# A nanobody against a PadR-family regulator from Acidobacteriota

A tyrosine stands out from a helix in the middle of this binding site, with an arginine one turn further along and a basic loop nearby. The target is a PadR-family transcriptional regulator from Acidobacteriota, and the binder is a nanobody. All structures and effects on binding described here come from computation, not experiment.

Target sequence: MEPLSEAVLFILLSLAEQPRHGYSILKDVEEMSAGRVLLSTGTLYGALRRLLEDRWIERVKQQDTTRGKVAYRLTGSGLTRVQHEMERMKHITRLARVRVAAKEA

Starting nanobody: DVQLVESGGGLVQPGGSLRLSCAYSGSVSGIIFLDWYRQAPGKERELVAGIYRLSSNYADSTNYADSVKGRFTISRDSAKNTVYLQMNSLKPEDTAVYYCNAIVFLRGLDYEYWGQGTQVTVSS

Modelled complex:
Amino acid sequence: MEPLSEAVLFILLSLAEQPRHGYSILKDVEEMSAGRVLLSTGTLYGALRRLLEDRWIERVKQQDTTRGKVAYRLTGSGLTRVQHEMERMKHITRLARVRVAAKEA
Amino acid sequence: DVQLVESGGGLVQPGGSLRLSCAYSGSVSGIIFLDWYRQAPGKERELVAGIYRLSSNYADSTNYADSVKGRFTISRDSAKNTVYLQMNSLKPEDTAVYYCNAIVFLRGLDYEYWGQGTQVTVSS
């Protein structure tokens, strides 16, 4: 399984917290990445299209709207994909700690 | 608001062809995705084909449901504010109401609009 790009990972993490519309995703990704990930509208919606096609996210209608306002949310398979990425990063971190400690010893 | 009006549906024999049109109007500058969905009797509405552009400098990107690849073609004429679905080699299982769908980004929010639908019937 190919690692997620940094931008895709932050998009999925943003949606793991709560359903969001596109502008909210952009702002949350910028905040979580401390300004390192700044998505244009085009880049965001290209990523969202691919995530929808992979069924890692889905559209949901917002409650209490009559204009068809929608948000995006993480699916069960999307959550599983994020969890696999988290396990990969945990492994890398454990390895790094061992190798760094050996160097300092 | 965006308005979507489908046309071009009808009755056709297996192996035949139809071209559906979806005229879109209103606040069209915010349209991100233009998609065709269909709903067969007793089934859930499903995506058939979609078209989108990442920015004004890029060509349109398209995607298709596996069941229609090689038979259906989505295209857009931006000068006429119209998206088309060319349906070739039609099969009885293509019988459905076909809907035009738009996702619009407006003032930081995402909105979904549907047309009224056009009936396609494939029968001998």
């Amino acid at each position: 399984m190919e690692p997620l790009s940094e931008a895709v990972l932050f998009i999925l993490l943003s949606l793991a917290e709560q359903p969001r519309h596109g502008y909210s995703i952009l702002k949350d990704v910028e905040e979580m990445s401390a300004g390192r990930v700044l998505l244009s509208t085009g880049t965001l919606y290209g990523a969202l299209r691919r995530l929808l096609e992979d069924r890692w996210i889905e559209r949901v209608k917002q409650q209490d709207t009559t204009r068809g306002k929608v948000a995006y949310r993480l699916t069960g398979s999307g959550l599983t994909r994020v969890q696999h990425e988290m396990e990969r990063m945990k492994h890398i971190t454990r390895l790094a700690r061992v190798r760094v400690a050996a160097k300092e010893a | 608001d965006v308005q979507l009006v489908e046309s071009g549906g009808g009755l056709v024999q297996p192996g035949g062809s139809l071209r559906l049109s979806c005229a879109y109007s209103g606040s069209v500058s915010g349209i991100i995705f233009l998609d065709w969905y269909r709903q067969a009797p007793g089934k859930e509405r499903e995506l058939v084909a979609g078209i989108y552009r990442l920015s004004s400098n890029y060509a349109d990107s398209t995607n298709y449901a596996d069941s229609v690849k090689g038979r259906f073609t989505i295209s857009r004429d931006s000068a006429k504010n119209t998206v088309y679905l060319q349906m070739n080699s039609l099969k009885p299982e293509d019988t459905a109401v076909y809907y035009c769908n738009a996702i619009v980004f407006l003032r930081g929010l995402d909105y979904e609009y549907w047309g009224q639908g056009t009936q396609v019937t494939v029968s001998s």

Numbering is sequential along each chain, without an antibody scheme. The central tyrosine is target Y45, initially touched by binder I32, F33, F105 and D110. Its neighbour, target R49, forms a salt bridge with binder D35, while CDR3 runs past target H21 and the R67–K69 loop. Each mutant adds one edit to the running best, which at first is the starting nanobody.

## CDR2 and the tip of CDR3

Following Y52H in CDR2, the complex is predicted to be about equally stable. The tyrosine rests against target G46 and R49, whereas the smaller histidine reaches only R49. Binder D1 and Y111 also lose hold of target R67. These contacts appear to contribute little, and Y52 stays.

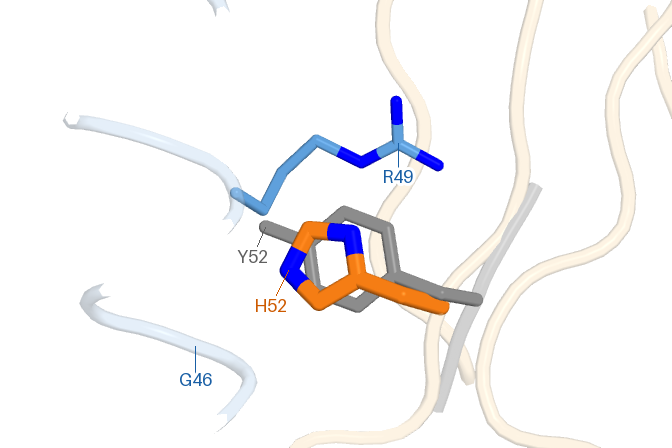
Y52H beside target G46 and R49, with the old side chain in gray, the new one in orange and target residues in blue. These views use one predicted model apiece and draw its polar contacts as dashes; the text goes by what most predictions agree on, which may be fewer bonds.

The S55D mutant is predicted to show stronger binding than the running best. Neither serine nor aspartate at this CDR2 position keeps a consistent contact with the target, so the contacts do not explain the gain. Added negative charge might suit a site rich in basic residues. S55D is carried forward.

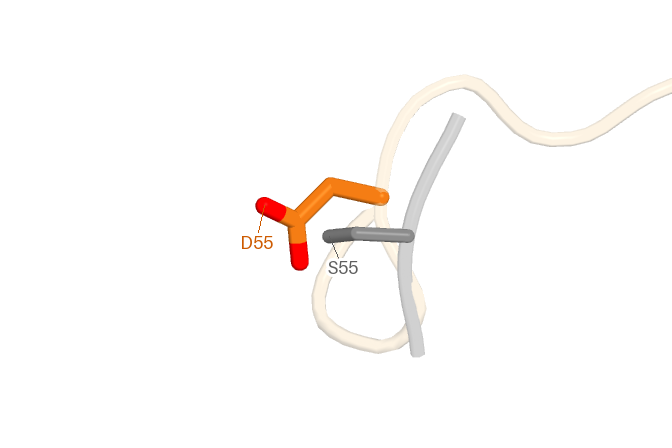
S55D, with no target residue near enough to be drawn.

Next to the running best, the R107H mutant is predicted to bind about equally well. This CDR3 position makes no lasting contact with either side chain, consistent with its indifference to trading a long cation for a mostly neutral ring. R107 is retained.

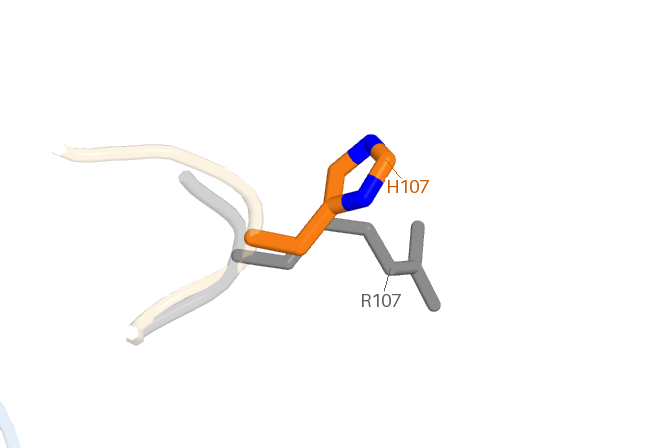
R107H, with no target residue within drawing range.

## Target Y45 and its surroundings

Note that I32V, in CDR1, is expected to strengthen the complex. Valine is one carbon smaller but still lies against target Y45. Elsewhere, binder N63 gains a hydrogen bond to target R49, binder F105 reaches target G22, and binder G108 forms a backbone hydrogen bond with target Y23. The trimmed side chain may let the neighbouring loops settle closer. I32V joins S55D in the running best.

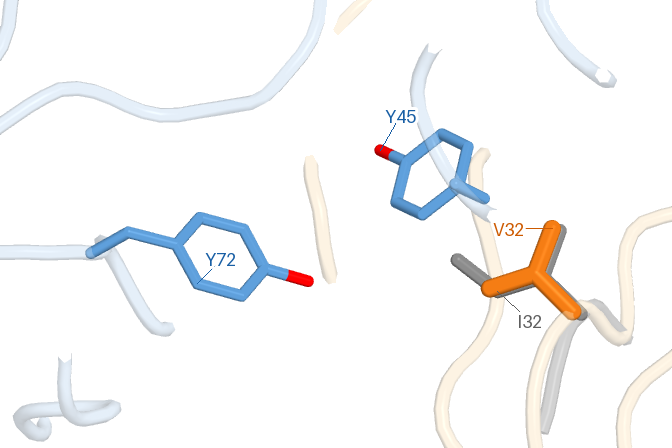
I32V with target Y45 and Y72.

Following F33I, the next position in CDR1, the modelled complex is less stable. Phenylalanine spans target Y45 and R49, but isoleucine keeps only Y45. Binder L47 and L54 find new contacts, while the links from binder F105 to target G22 and from binder G108 to target Y23 disappear, and binder N63 fits less closely against target E53. A flat aromatic ring probably suits the space between a tyrosine and an arginine better than a branched chain. F33 stays.

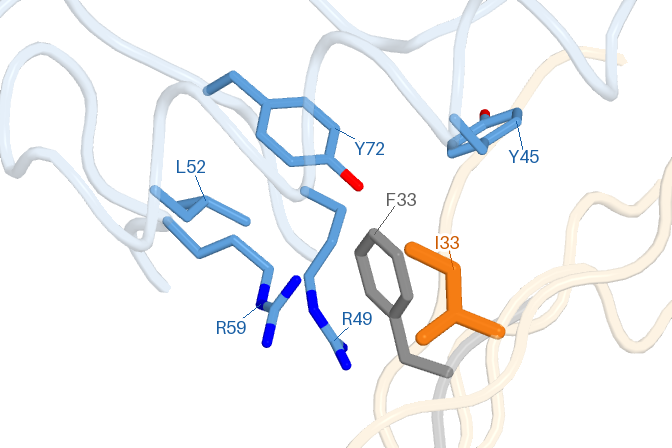
F33I among target Y45, R49, L52, R59 and Y72.

The G108K mutant is expected to show binding on par with the running best. This CDR3 glycine hydrogen-bonds through its backbone to target H21 and Y23. Lysine keeps the H21 bond and replaces the other with side-chain contact to Y23. Binder F105 draws away from target G22 and T41, and binder D110 sits less snugly against target Y72. Gains and losses seem to cancel, and the edit is not kept.

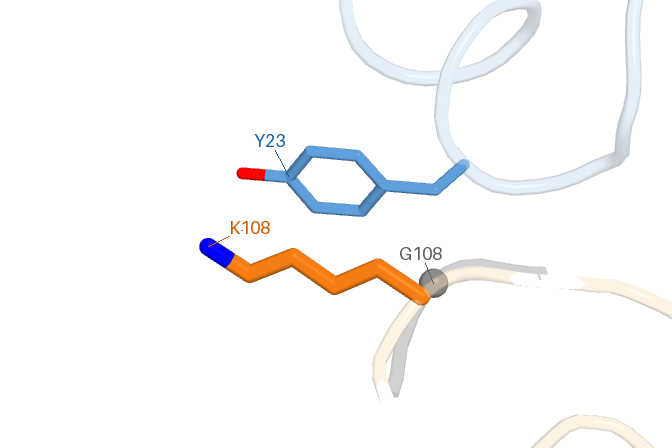
G108K beside target Y23.

Next to the running best, the G50D mutant is predicted to bind worse. The CDR2 glycine only grazes target R49. Aspartate forms a salt bridge with that arginine, but also comes close to the like charge of target E53, and binder D35 and N63 lose their bonds to R49. New contacts from binder F33 and Y52 do not compensate. The added side chain seems to disrupt an existing network, so G50 stays.

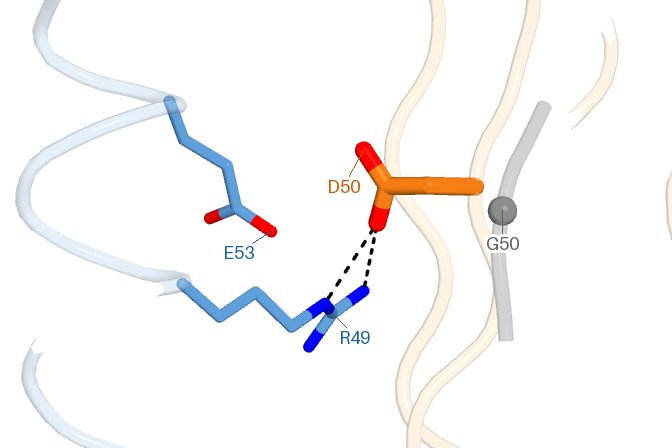
G50D with target R49 and E53.

D110G, in CDR3, is expected to weaken the complex greatly. The aspartate lies against target Y45 and Y72, hydrogen-bonds to both and to the backbone of target G22, and pairs its own backbone with target V70. With glycine, no reliable binding arrangement emerges, so individual contacts cannot be compared. Removing the carboxylate probably removes an anchor for the whole loop, and the edit is dropped.

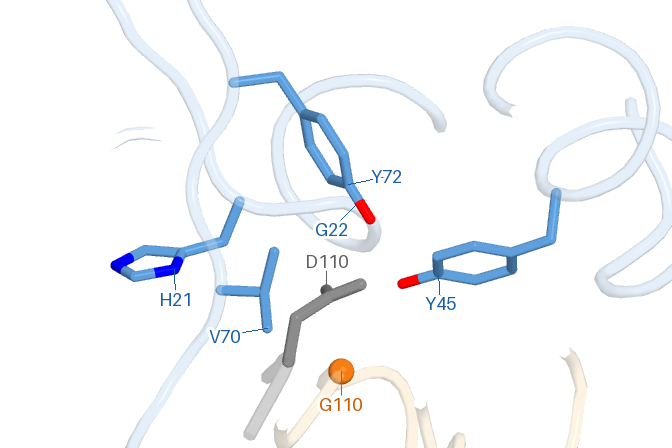
D110G amid target H21, G22, Y45, V70 and Y72.

Following V32A, the complex is predicted to be less stable. Alanine still touches target Y45, but the hydrogen bonds from binder N63 to target R49 and from binder G108 to target Y23, both of which arrived with valine, are gone. Since valine outperforms both isoleucine and alanine, this position seems to prefer an intermediate nonpolar volume. V32 is retained.

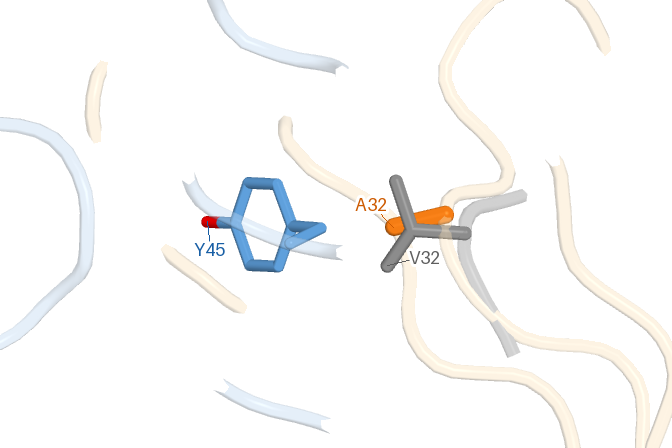
V32A against target Y45.

The D110W mutant is predicted to show far weaker binding than the running best. As with glycine, the nanobody cannot be placed on the target with confidence. An indole is much bulkier than aspartate and cannot accept the hydrogen bonds that a carboxylate can. Both substitutions suggest that the space bounded by target G22, Y45 and Y72 needs a compact polar group. D110 stays.

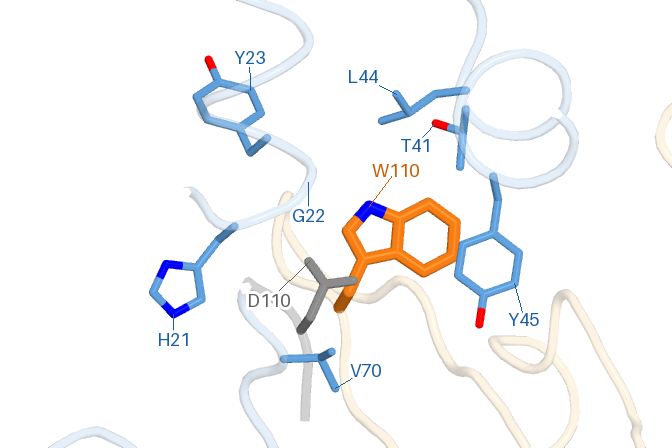
D110W surrounded by target H21, G22, Y23, T41, L44, Y45 and V70.

## The basic residues K69 and R49 of the target

Next to the running best, the L109T mutant is predicted to bind about equally well. Leucine at this CDR3 position leans on target H21 and K69, while threonine touches only K69. Binder N63 also loses its hydrogen bond to target R49. Neither that bond nor leucine's hydrophobic bulk appears essential, but the edit brings no gain and is set aside.

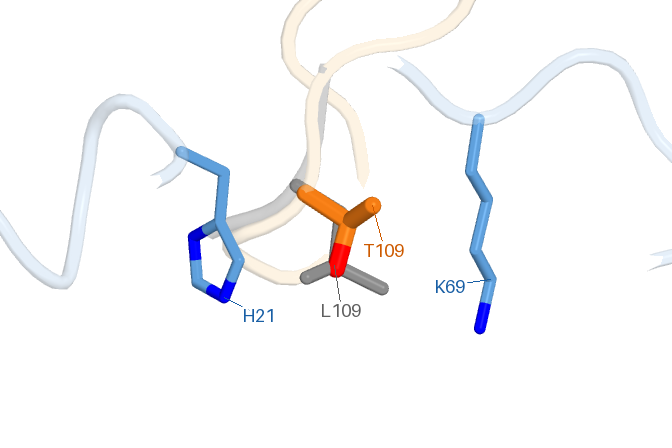
L109T with target H21 and K69.

G50A is expected to weaken the complex. The added methyl group presses against target R49, which glycine hardly reaches. Binder N63 loses its hydrogen bond to R49, binder N101 replaces Y37 as the hydrogen-bond partner of target R59, and binder F33 gains contact with target L48. Because neutral alanine and acidic aspartate both lose ground, crowding beside R49 is a likelier common cause than charge. G50 is retained.

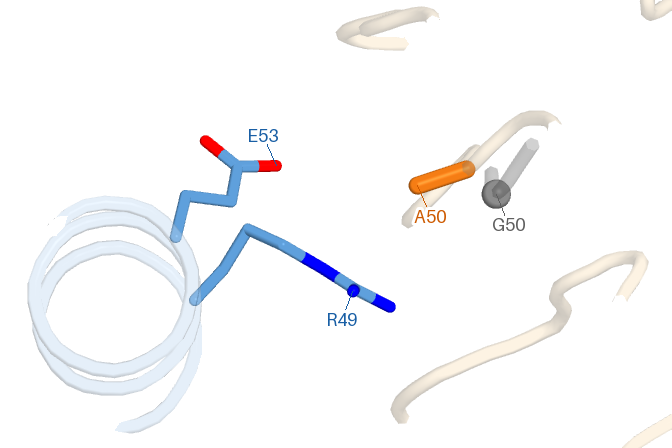
G50A next to target R49 and E53.

Following D35E, in CDR1, the modelled complex is less stable. Aspartate forms a salt bridge with target R49, and the longer glutamate bridges to both R49 and target R59, while binder N63 loses its bond to R49. The additional ion pair therefore brings no net benefit, perhaps because the extra methylene shifts the arginines from their preferred positions. The edit is not kept.

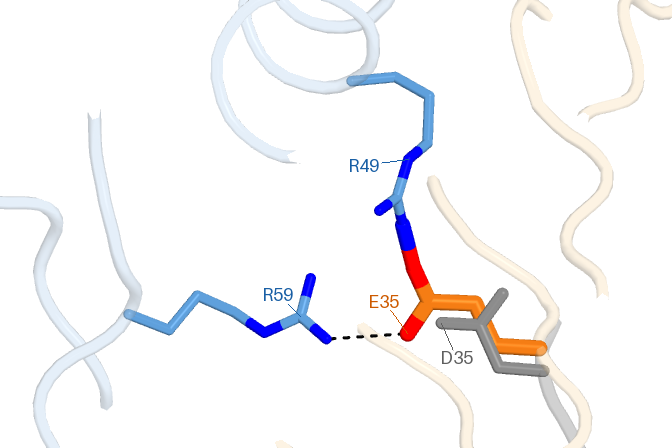
D35E with target R49 and R59.

The D35N mutant is expected to show weaker binding than the running best. Asparagine has nearly the shape of aspartate but no charge, and the salt bridge to target R49 becomes an ordinary hydrogen bond. Together with the glutamate result, this suggests that the position needs both a negative charge and a short reach. D35 stays.

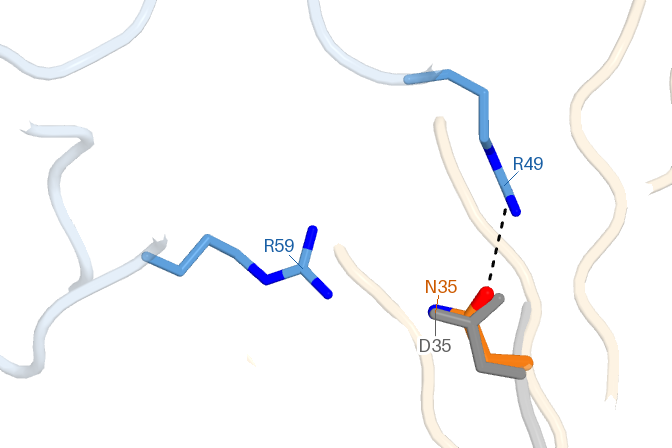
D35N with target R49 and R59.

## CDR3 along the target's loops

Next to the running best, the E112Y mutant is predicted to bind worse. Glutamate touches target V70 and forms a backbone hydrogen bond with target G68. Tyrosine keeps that bond, lies against target K61 and T66–K69, and hydrogen-bonds to the backbone of target Q63 and T65. Binder D110, Y113 and W114 gain contacts too. This broader interface does not account for the loss, which may reflect removing an acid near basic residues or constraining a flexible loop. E112 is retained.

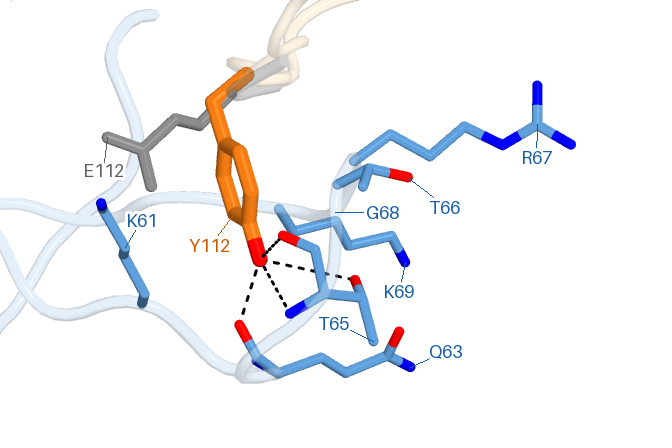
E112Y along target K61, Q63 and T65–K69.

Note that L106T is expected to leave the complex essentially unchanged. Neither leucine nor threonine engages the target steadily, which may explain why a smaller, more polar residue is tolerated. The hydrogen bond from binder N63 to target R49 again disappears without evident cost. The edit is not carried forward.

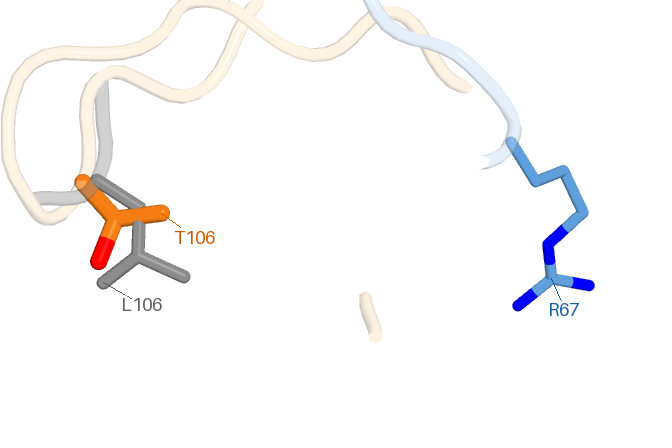
L106T with target R67.

Following L109G, the complex is predicted to be far more stable. Glycine only brushes target H21 and K69, where leucine rested against both, and the surrounding loop rearranges. Binder F105 reaches target L26, binder R107 meets target Y23, and the backbone of binder G108 trades target H21 and Y23 for K69. The bond from binder N63 to target R49 is lost. Since threonine gave no gain, the benefit probably comes from glycine's backbone freedom or from removing the side chain entirely. L109G enters the running best.

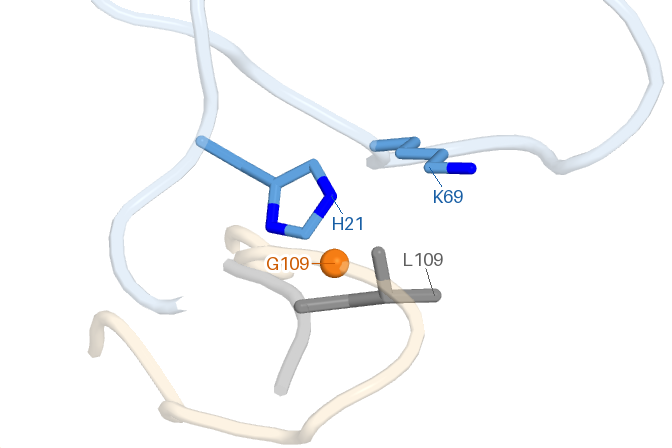
L109G beside target H21 and K69.

On this new background, the R107H mutant shows computed binding on par with the running best. Position 107 now touches target Y23, and histidine maintains that contact, plausibly because either planar group can lie against an aromatic ring. Binder D55 also gains contact and a hydrogen bond with target T43, without a clear benefit. R107 stays.

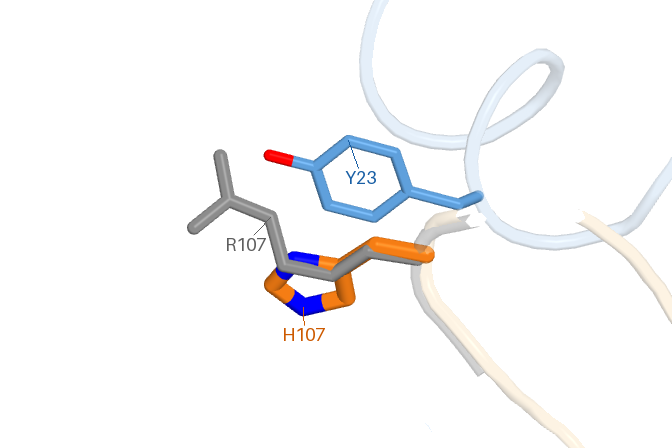
R107H against target Y23.

## The resulting interface

The best design overall carries I32V, S55D and L109G. It is predicted to bind far better than the starting nanobody, and its interface is modelled with confidence.

Final nanobody: DVQLVESGGGLVQPGGSLRLSCAYSGSVSGIVFLDWYRQAPGKERELVAGIYRLDSNYADSTNYADSVKGRFTISRDSAKNTVYLQMNSLKPEDTAVYYCNAIVFLRGGDYEYWGQGTQVTVSS

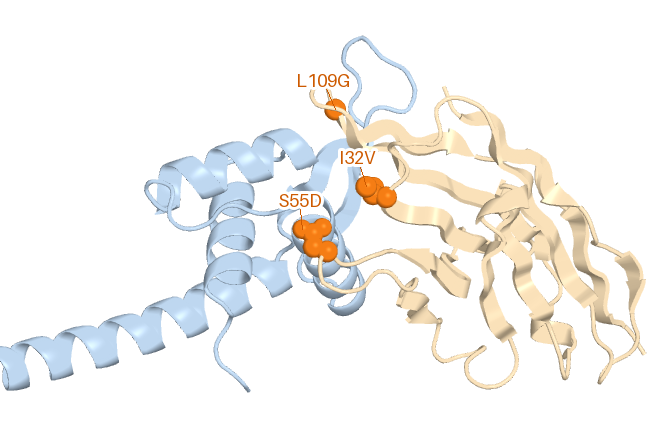
The whole final complex, with the target in pale blue, the binder in pale orange and the side chains that differ from the start as orange spheres.

The predictions favor a binder built around target Y45 and R49. Aspartate at binder position 110 is the apparent anchor, hydrogen-bonding to target G22, Y45 and Y72. A second aspartate at binder position 35 supplies the short, charged partner for R49. Against Y45, the preferred binder residues are a medium-sized valine at 32 and an aromatic ring at 33, with F105 alongside, though that residue is never varied.

The predictions also favor glycine at binder positions 50 and 109, apparently to leave room for target R49 and to let CDR3 settle. Acidic residues are preferred at binder position 55, for reasons the contacts leave open, and at 112, which forms a salt bridge with target R59 in the final model. Binder positions 52 and 106–108 tolerate the substitutions tried. The edits to avoid are those that replace D110, lengthen or neutralize D35, shrink V32 further, remove the ring of F33, add a side chain at 50 or put tyrosine at 112, even when they appear to create new contacts.